# Side-chain variants of a nanobody designed against phage tail assembly chaperone G

The starting design was a 124-residue nanobody (VHH) modelled against a largely helical surface of phage tail assembly chaperone G from Clostridium cadaveris.

Target sequence: MKITINNKEYKSVKMTRKYYKIYMEAFKQLENKEMYEDDDLDLMIKILVKLYDNNFTEDDINNELSVYEIVYNFMMLQENELLELNKKIEKAQKAFQKSKQ

Starting nanobody sequence: QVQLQQSGGGLVQAGGSLRLSCAASGRTLGILAMGWFRQAPGKEREFVGGIFHYSGQTTYADSVRGRFTISRDDAKATVYLQMNSLKPEDTAVYYCATITRIGPLLGSSGYGIWGQGTQVTVSS

This is the structural model for those sequences.
Amino acid sequence: MKITINNKEYKSVKMTRKYYKIYMEAFKQLENKEMYEDDDLDLMIKILVKLYDNNFTEDDINNELSVYEIVYNFMMLQENELLELNKKIEKAQKAFQKSKQ
Amino acid sequence: QVQLQQSGGGLVQAGGSLRLSCAASGRTLGILAMGWFRQAPGKEREFVGGIFHYSGQTTYADSVRGRFTISRDDAKATVYLQMNSLKPEDTAVYYCATITRIGPLLGSSGYGIWGQGTQVTVSS
């Protein structure tokens, strides 16, 4: 997953079981909310910094990203894993169909 | 809590078109993807296509690729299934469903919330 801050691009860490657990603990606090409060945004920002290997700071996010961009990039950490999983499943199904049915 | 309300469907002749709607209400924040499934009598529920919520990317089962199109209206929190060049084999109850956590899009077991279903009947 990639994020742009101050015209510089950063790449997220591999979503290992360690990082997935950290992300999901935060996500569970957020998933049932209709409106984000300031503390919710603070949580998303902390997770973004951590899942981008601390290559930027909370201040960088607070000063350079809109509220929408914070939420978008936080949710894309999870959606990107779903996108990649689906690519692999579709590729495997296509190879199976070609070899048999 | 997310609720899915389906609309559209009905009876159409082969070669015709229908548009199904799936409107999400409630706490929609955690939706990662919306999927469309169908179930013909005596058959297993099968994946039709899906849309990733934040990126907007779509994917389709091979049986409907090129004939069916998924789109959305974010202002209405609604996802559409445009079905063109319908065949009698497309006759089924169609369901929309959400994925709120990482899981396979193509299998029905990864979906947490389901719409009520709508009948599509394609006559020859």

Residues are numbered sequentially along each chain, without an antibody numbering scheme. The nanobody's CDR2 lay along the helical target segment from Tyr72 to Glu90 and hydrogen-bonded to Glu79. CDR3 met the same segment around Leu82 and Asn86, while CDR1 reached the target loop spanning Glu31 to Tyr36.

All structures and outcomes were computed, and none was confirmed by experiment. Each trial was compared with the baseline, the best design up to that point, and only predicted improvements were carried forward.

## 1. Ile102 to Leu

Ile102 in CDR3 rested against target Tyr20, Gln78 and Glu81. With leucine in its place, the predicted affinity barely moved. Leucine kept Tyr20 and Glu81 and exchanged Gln78 for Leu82, which suggested that the site could accommodate either aliphatic shape.

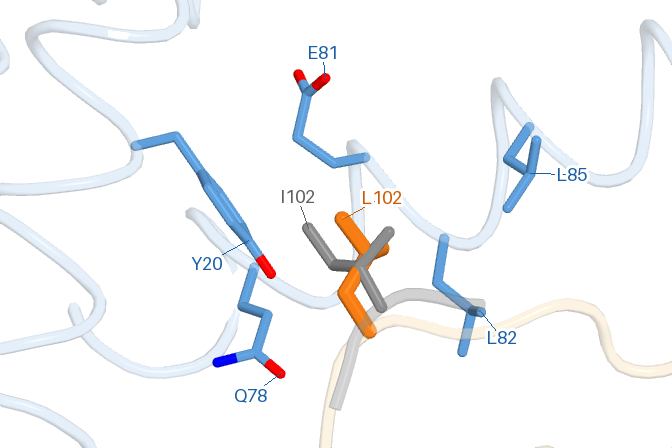
Ile102 to Leu, with the old side chain in gray, the new one in orange, and target Tyr20, Gln78, Glu81, Leu82 and Leu85 in blue. Dashes in these pictures mark polar contacts in a single prediction; some don't hold up in repeat predictions, and the text doesn't count them.

## 2. Ser55 to Thr

Ser55 in CDR2 touched target Met76 and hydrogen-bonded to Glu79 through both backbone and side chain. Carrying threonine, the modelled complex appeared less stable than the baseline. The variant could not be placed reliably. Threonine retains a hydroxyl, so its extra methyl group may have crowded the loop around Glu79.

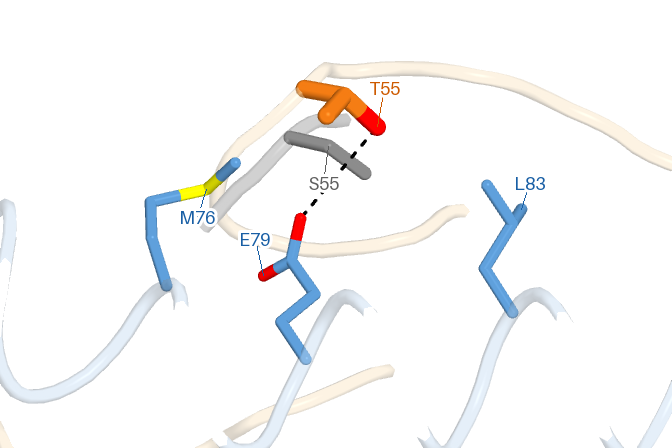
Ser55 to Thr, with target Met76, Glu79 and Leu83.

## 3. Ile99 to Leu

Ile99 in CDR3 contacted target Leu82. Given leucine here, the nanobody was expected to bind about as before. The contact persisted, and either isomer apparently supplied enough nonpolar surface for it.

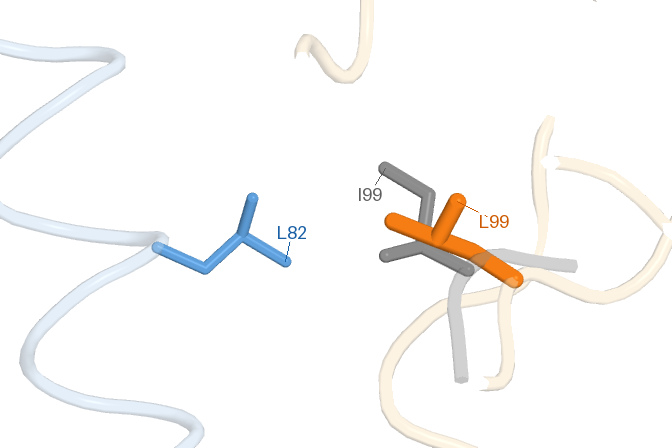
Ile99 to Leu, beside target Leu82.

## 4. Leu106 to Pro

Leu106 in CDR3 leaned on target Ile89. The proline variant was predicted to bind about as well as the baseline.

Proline made no lasting contact, and the nanobody lost the Phe52 contact with target Asn86 and the hydrogen bonds from His53 to target Glu79 and Thr59 to target Glu90. Gains in CDR1 may have compensated: Leu29 reached target Met35, and the Gly30 backbone bonded to target Tyr36.

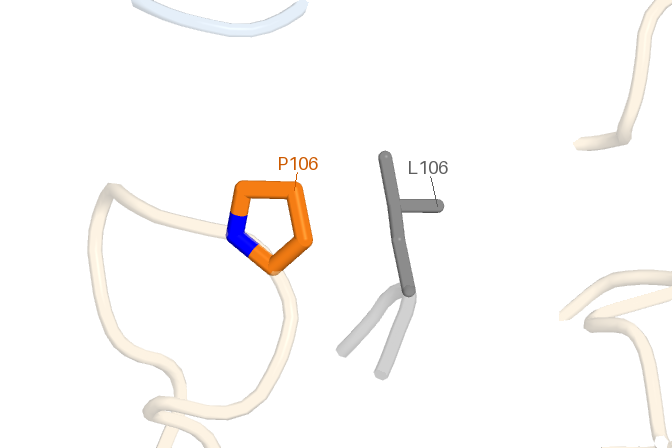
Leu106 to Pro, with the old binder superposed on the new pose and no target residue near enough to draw.

## 5. Phe52 to Leu and Ser55 to Thr

Phe52 in CDR2 covered target Glu79, Leu82, Leu83 and Asn86, while Ser55 engaged target Met76 and Glu79. Under the paired mutations, the predicted affinity fell, and no dependable binding geometry emerged. Threonine had already been unfavorable alone, so the effect of leucine could not be separated.

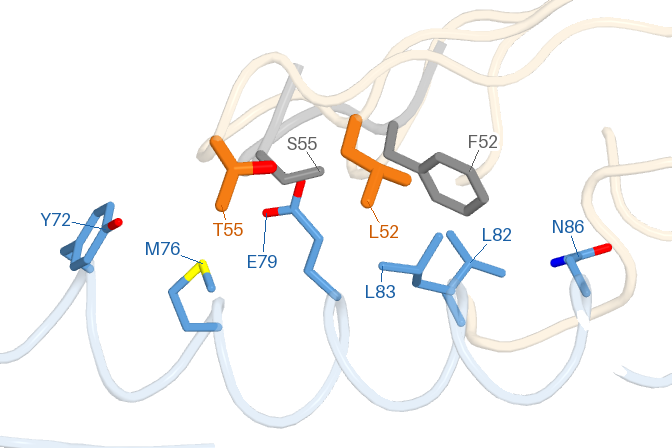
Phe52 to Leu and Ser55 to Thr, with target Tyr72, Met76, Glu79, Leu82, Leu83 and Asn86.

## 6. Thr100 to Asn

Thr100 in CDR3 only grazed target Phe27 and Gln78. With asparagine, the computed complex appeared about as stable as the baseline. The new side chain merely brushed Phe27, consistent with a minor role for either residue at the interface.

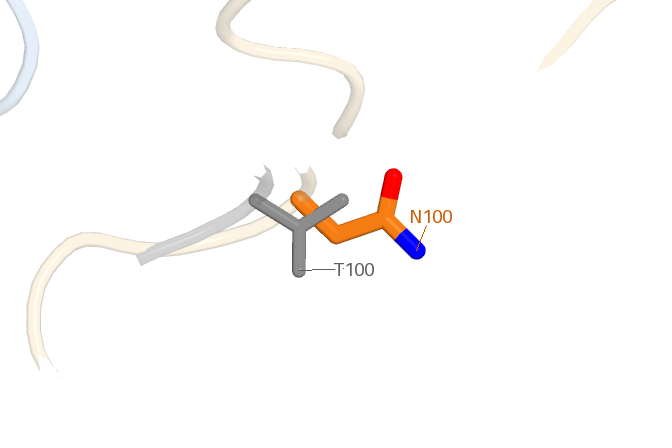
Thr100 to Asn, with no target residue near enough to draw.

## 7. Phe52 to Trp and Ser55 to Asn

Both CDR2 residues met target Glu79, with the phenylalanine also touching Leu82, Leu83 and Asn86 and the serine touching Met76. Given both mutations, the nanobody was expected to bind worse. Its position on the target became uncertain. The larger side chains may have overfilled the space around Glu79, although neither could be blamed individually.

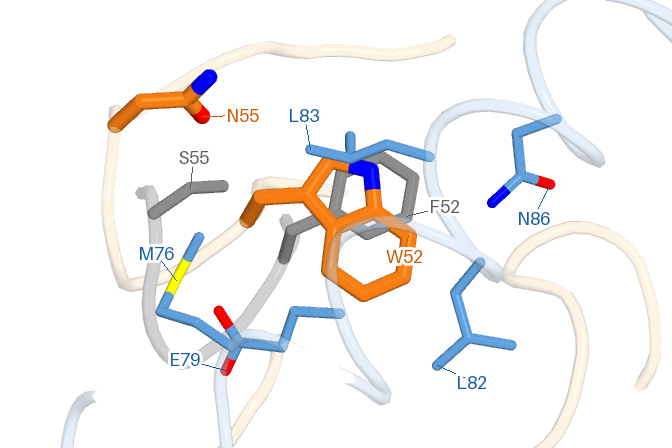
Phe52 to Trp and Ser55 to Asn, with target Met76, Glu79, Leu82, Leu83 and Asn86.

## 8. Gly103 to Ala

Gly103 in CDR3 made only glancing contact with target Leu82 and Leu85. The alanine variant was predicted to bind more tightly and became the baseline.

The Ala103 backbone hydrogen-bonded to target Asn86. Nanobody Leu32, Pro104 and Leu105 gained contacts with target Glu79, Ile89 and Leu82, respectively, while Phe52 lost its contact with target Asn86. Alanine is less flexible than glycine and probably steadied CDR3 against the helix.

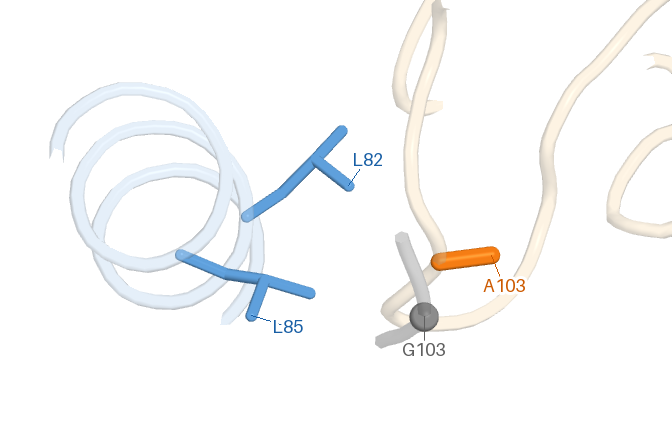
Gly103 to Ala, with target Leu82 and Leu85.

## 9. Arg101 to Lys

Arg101 in CDR3 touched target Met24 and formed a salt bridge with Glu31. Under the mutation to lysine, the predicted affinity stayed about level. Lysine lost both interactions and only skimmed target Leu82. The bridge may have contributed little, as is common for ion pairs that compete with water.

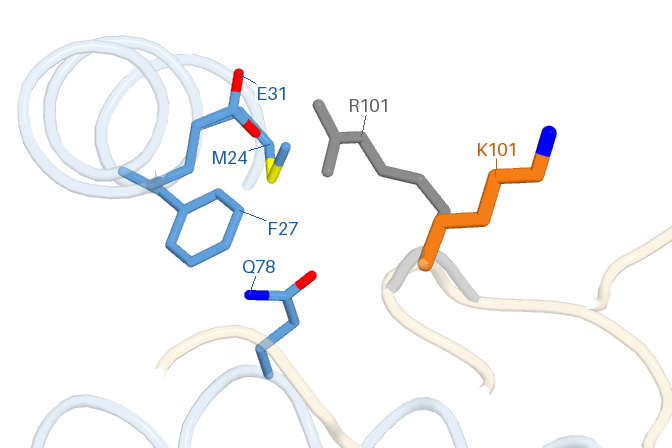
Arg101 to Lys, with target Met24, Phe27, Glu31 and Gln78.

## 10. Tyr54 to Phe

Tyr54 in CDR2 sat among target Tyr72, Met75, Met76 and Glu79, with its backbone bonded to Glu79. Carrying phenylalanine, the modelled complex appeared less stable than the baseline. Only the Met76 contact disappeared, so the hydroxyl may have helped to seat the ring despite forming no identified hydrogen bond to the target.

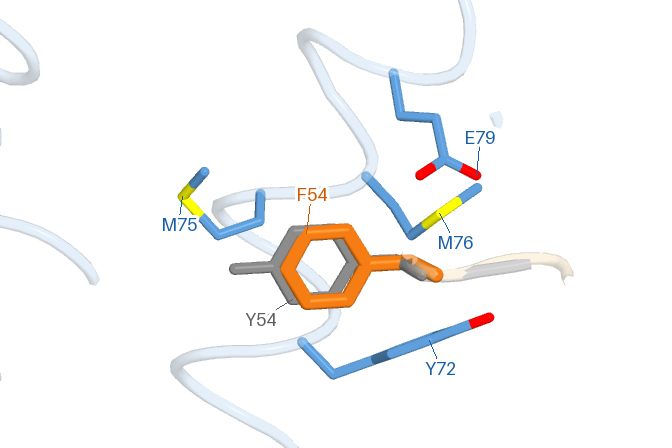
Tyr54 to Phe, with target Tyr72, Met75, Met76 and Glu79.

## 11. Leu32 to Tyr

Leu32 in CDR1 contacted target Gln78, Glu79 and Leu82. Given tyrosine, the nanobody was expected to bind worse.

Tyrosine reached target Phe27 and Met75 and hydrogen-bonded to Gln78, but left Leu82. In CDR3, Ile99 also lost target Leu82, and Arg101 lost target Met24 and Glu31. The bulky ring apparently disturbed neighboring packing by more than its new interactions repaid.

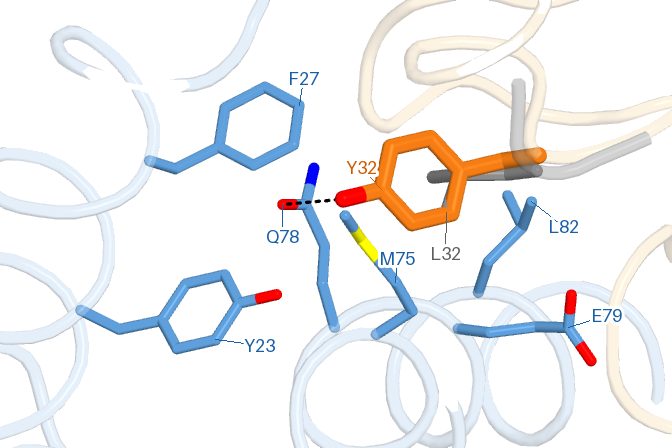
Leu32 to Tyr, with target Tyr23, Phe27, Met75, Gln78, Glu79 and Leu82.

## 12. Leu32 to Ile and Ala103 to Pro

Nanobody Leu32 lay against target Gln78, Glu79 and Leu82, and the Ala103 backbone bonded to target Asn86. The double variant was predicted to bind less tightly than the baseline, and its contacts could not be assigned reliably. Proline's rigid backbone, which lacks an amide hydrogen, or isoleucine's different branching could have been responsible.

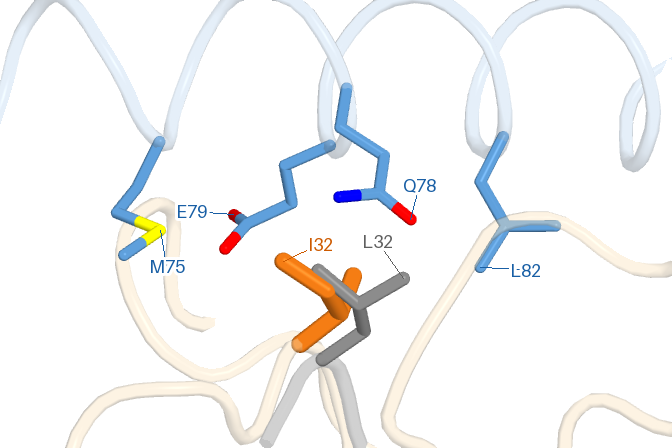
Leu32 to Ile, with target Met75, Gln78, Glu79 and Leu82.

## 13. Phe52 to Tyr

In the baseline, nanobody Phe52 covered target Glu79, Leu82 and Leu83. Under the mutation to tyrosine, the predicted affinity rose, and this variant became the baseline. The contacts were unchanged and did not explain the gain, though a hydroxyl may have suited the polar surroundings near target Asn86.

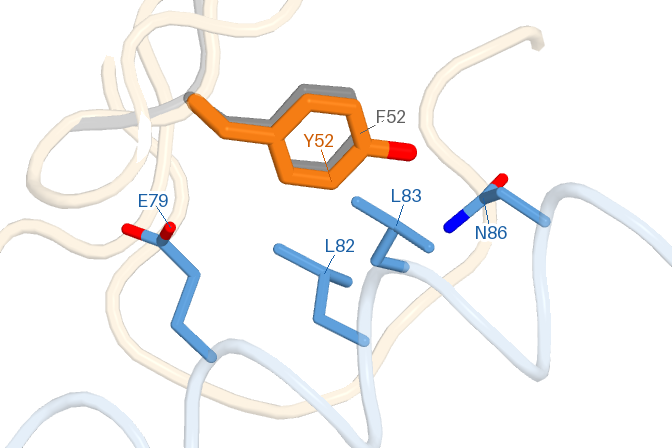
Phe52 to Tyr, with target Glu79, Leu82, Leu83 and Asn86.

## 14. Tyr52 to Leu

The nanobody's new Tyr52 rested on target Glu79, Leu82 and Leu83. Carrying leucine instead, the modelled complex appeared far less stable than the baseline.

Leucine touched the same residues, while nanobody Pro104 gained target Leu85 and nanobody Leu32 lost target Leu82. A smaller, branched side chain probably covered this patch less completely than a flat ring.

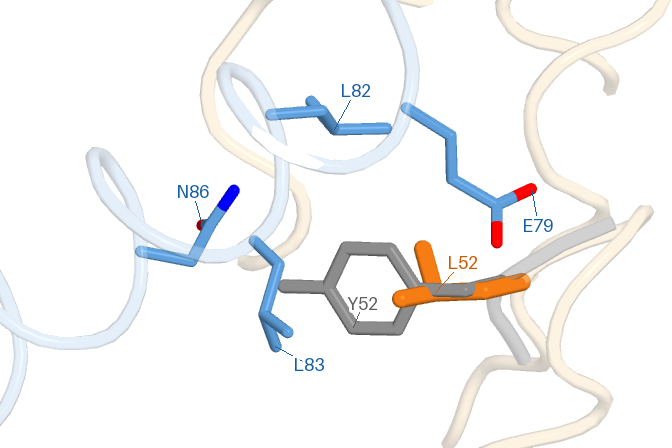
Tyr52 to Leu, with target Glu79, Leu82, Leu83 and Asn86.

## 15. Leu29 to Trp and Ile102 to Val

Leu29 in CDR1 touched only target Tyr36, and Ile102 in CDR3 met target Tyr20, Gln78, Glu81 and Leu82. Given both mutations, the nanobody was expected to bind better, and both entered the baseline.

Trp29 spread across target Phe27, Leu30, Tyr36, Met44 and Met75 and hydrogen-bonded to the Lys33 backbone. Val102 contacted target Glu81, Leu82 and Leu85. Nanobody Arg27 gained contact with target Glu31 but lost its bond to the Asn32 backbone. Filling a hydrophobic pocket with the indole was a plausible cause, but neither mutation was tested alone.

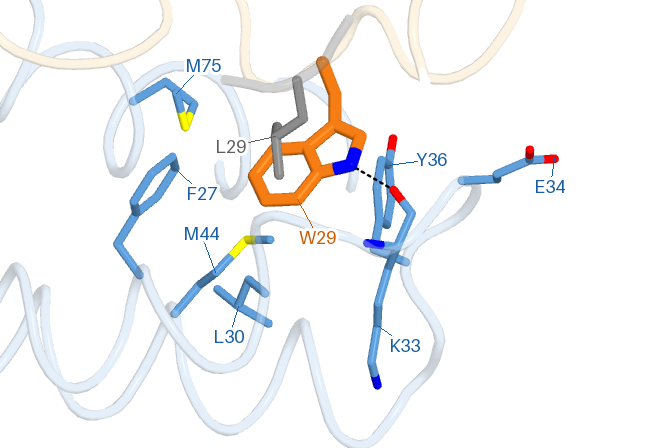
Leu29 to Trp, with target Phe27, Leu30, Lys33, Glu34, Tyr36, Met44 and Met75.

## 16. Tyr52 to Arg

Nanobody Tyr52 still lay over target Glu79, Leu82 and Leu83. The arginine variant was predicted to bind far less tightly than the baseline and yielded no trustworthy arrangement of the complex. Despite the nearby glutamate, placing a flexible, charged side chain over the target leucines was probably costly.

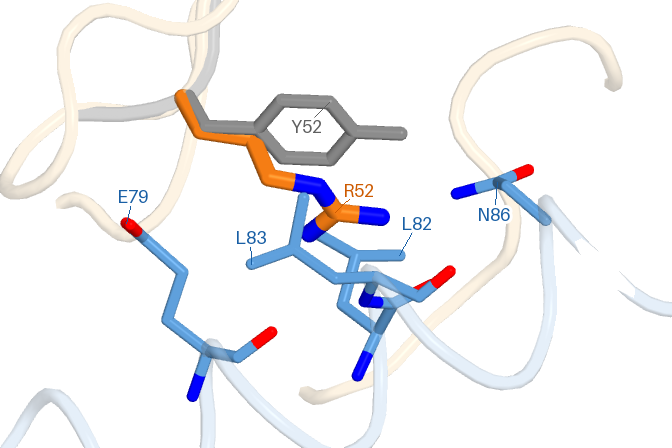
Tyr52 to Arg, superposed on the earlier design's pose, with target Glu79, Leu82, Leu83 and Asn86.

## 17. Arg27 to Trp and Gly110 to Asn

Arg27 in CDR1 ran along target Glu31, Asn32, Lys33 and Glu34 and bonded to the Glu31 backbone, whereas Gly110 in CDR3 had no persistent contact. Under the two mutations, the predicted affinity moved upward, and both were retained.

Trp27 lay against target Phe27, Glu31, Asn32 and Lys33, while nanobody Asn110 remained unengaged. Aromatic packing may have outweighed the lost hydrogen bond, although an effect of asparagine on CDR3 shape could not be excluded.

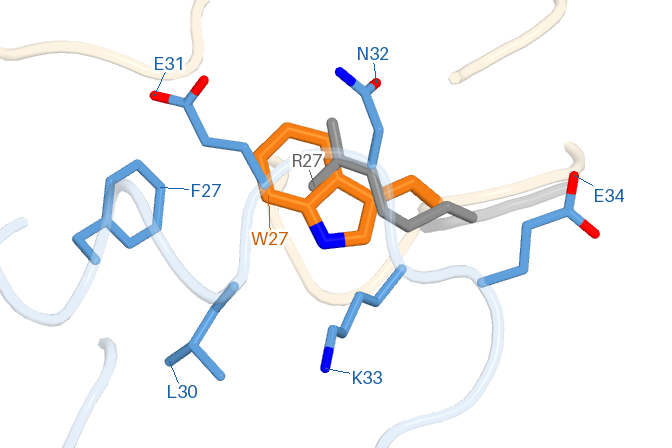
Arg27 to Trp, with target Phe27, Leu30, Glu31, Asn32, Lys33 and Glu34.

## 18. Tyr52 to Met

Nanobody Tyr52 had kept its contacts with target Glu79, Leu82 and Leu83. Carrying methionine, the computed complex appeared less stable than the baseline. Methionine reached the same residues, so the difference presumably lay in how well a flexible chain could replace a broad, rigid ring.

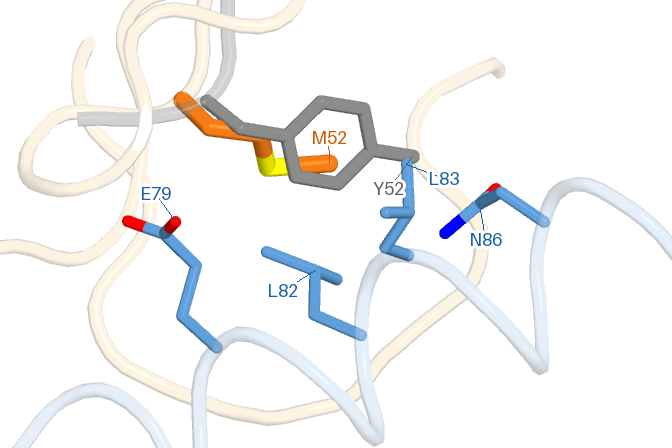
Tyr52 to Met, with target Glu79, Leu82, Leu83 and Asn86.

## 19. Pro104 to Leu

Pro104 in CDR3 contacted target Ile89. Given leucine, the nanobody was expected to bind far worse.

Leucine met target Leu85 instead, and nanobody Trp27 lost target Phe27, Glu31 and Asn32. Nanobody Gln1 and Tyr52 gained hydrogen bonds to target Glu34 and Asn86, respectively, and Tyr54 reached target Val71. Such widespread changes suggested that proline had held CDR3 in a shape that oriented the whole nanobody.

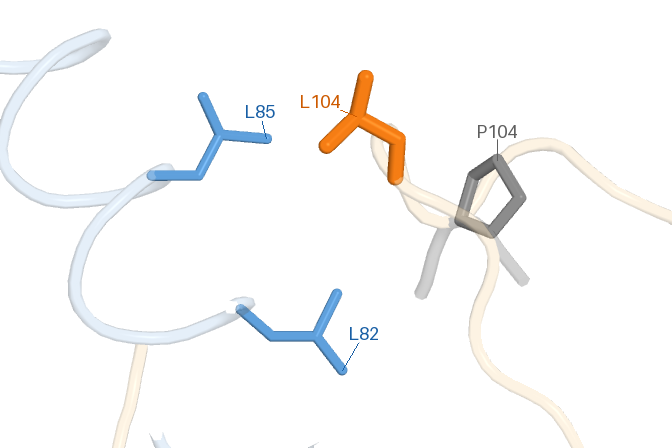
Pro104 to Leu, with the old binder superposed on the new pose, beside target Leu82 and Leu85.

## The final design and the target's preferences

The best design overall came from trial 17 and was predicted to bind far better than the start, with a confidently modelled interface. It carried Arg27 to Trp, Leu29 to Trp, Phe52 to Tyr, Ile102 to Val, Gly103 to Ala and Gly110 to Asn.

Final nanobody sequence: QVQLQQSGGGLVQAGGSLRLSCAASGWTWGILAMGWFRQAPGKEREFVGGIYHYSGQTTYADSVRGRFTISRDDAKATVYLQMNSLKPEDTAVYYCATITRVAPLLGSSNYGIWGQGTQVTVSS

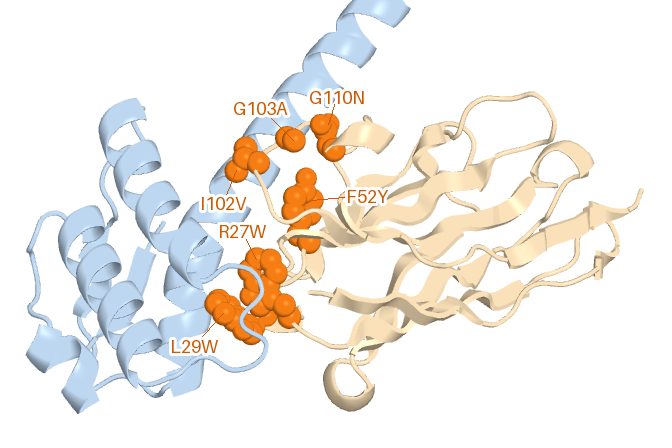
The final complex, with the target in pale blue, the nanobody in pale orange, and side chains that differ from the start as orange spheres.

In CDR2, the predictions favored backbone hydrogen bonds from His53, Tyr54 and Ser55 to target Glu79, with the small serine adding its hydroxyl. Tyrosine was preferred to phenylalanine both at position 52, over target Leu82 and Leu83, and at position 54, against target Tyr72, Met75 and Met76.

In CDR3, they favored Ala103 followed by Pro104, probably to hold the backbones of Ala103 and Leu105 against target Asn86. Positions 99 and 102 accepted similar aliphatic residues, and positions 100, 101 and 106 tolerated the mutations tried. In CDR1, they favored leucine at position 32 and tryptophans at 27 and 29, covering the target loop and adjacent hydrophobic residues, though each tryptophan was tested only with a second mutation.

The predictions argued against non-aromatic residues at nanobody position 52, extra bulk at 32 or 55, and loss of the proline at 104. Added hydrogen bonds did not rescue variants that gave up established packing elsewhere.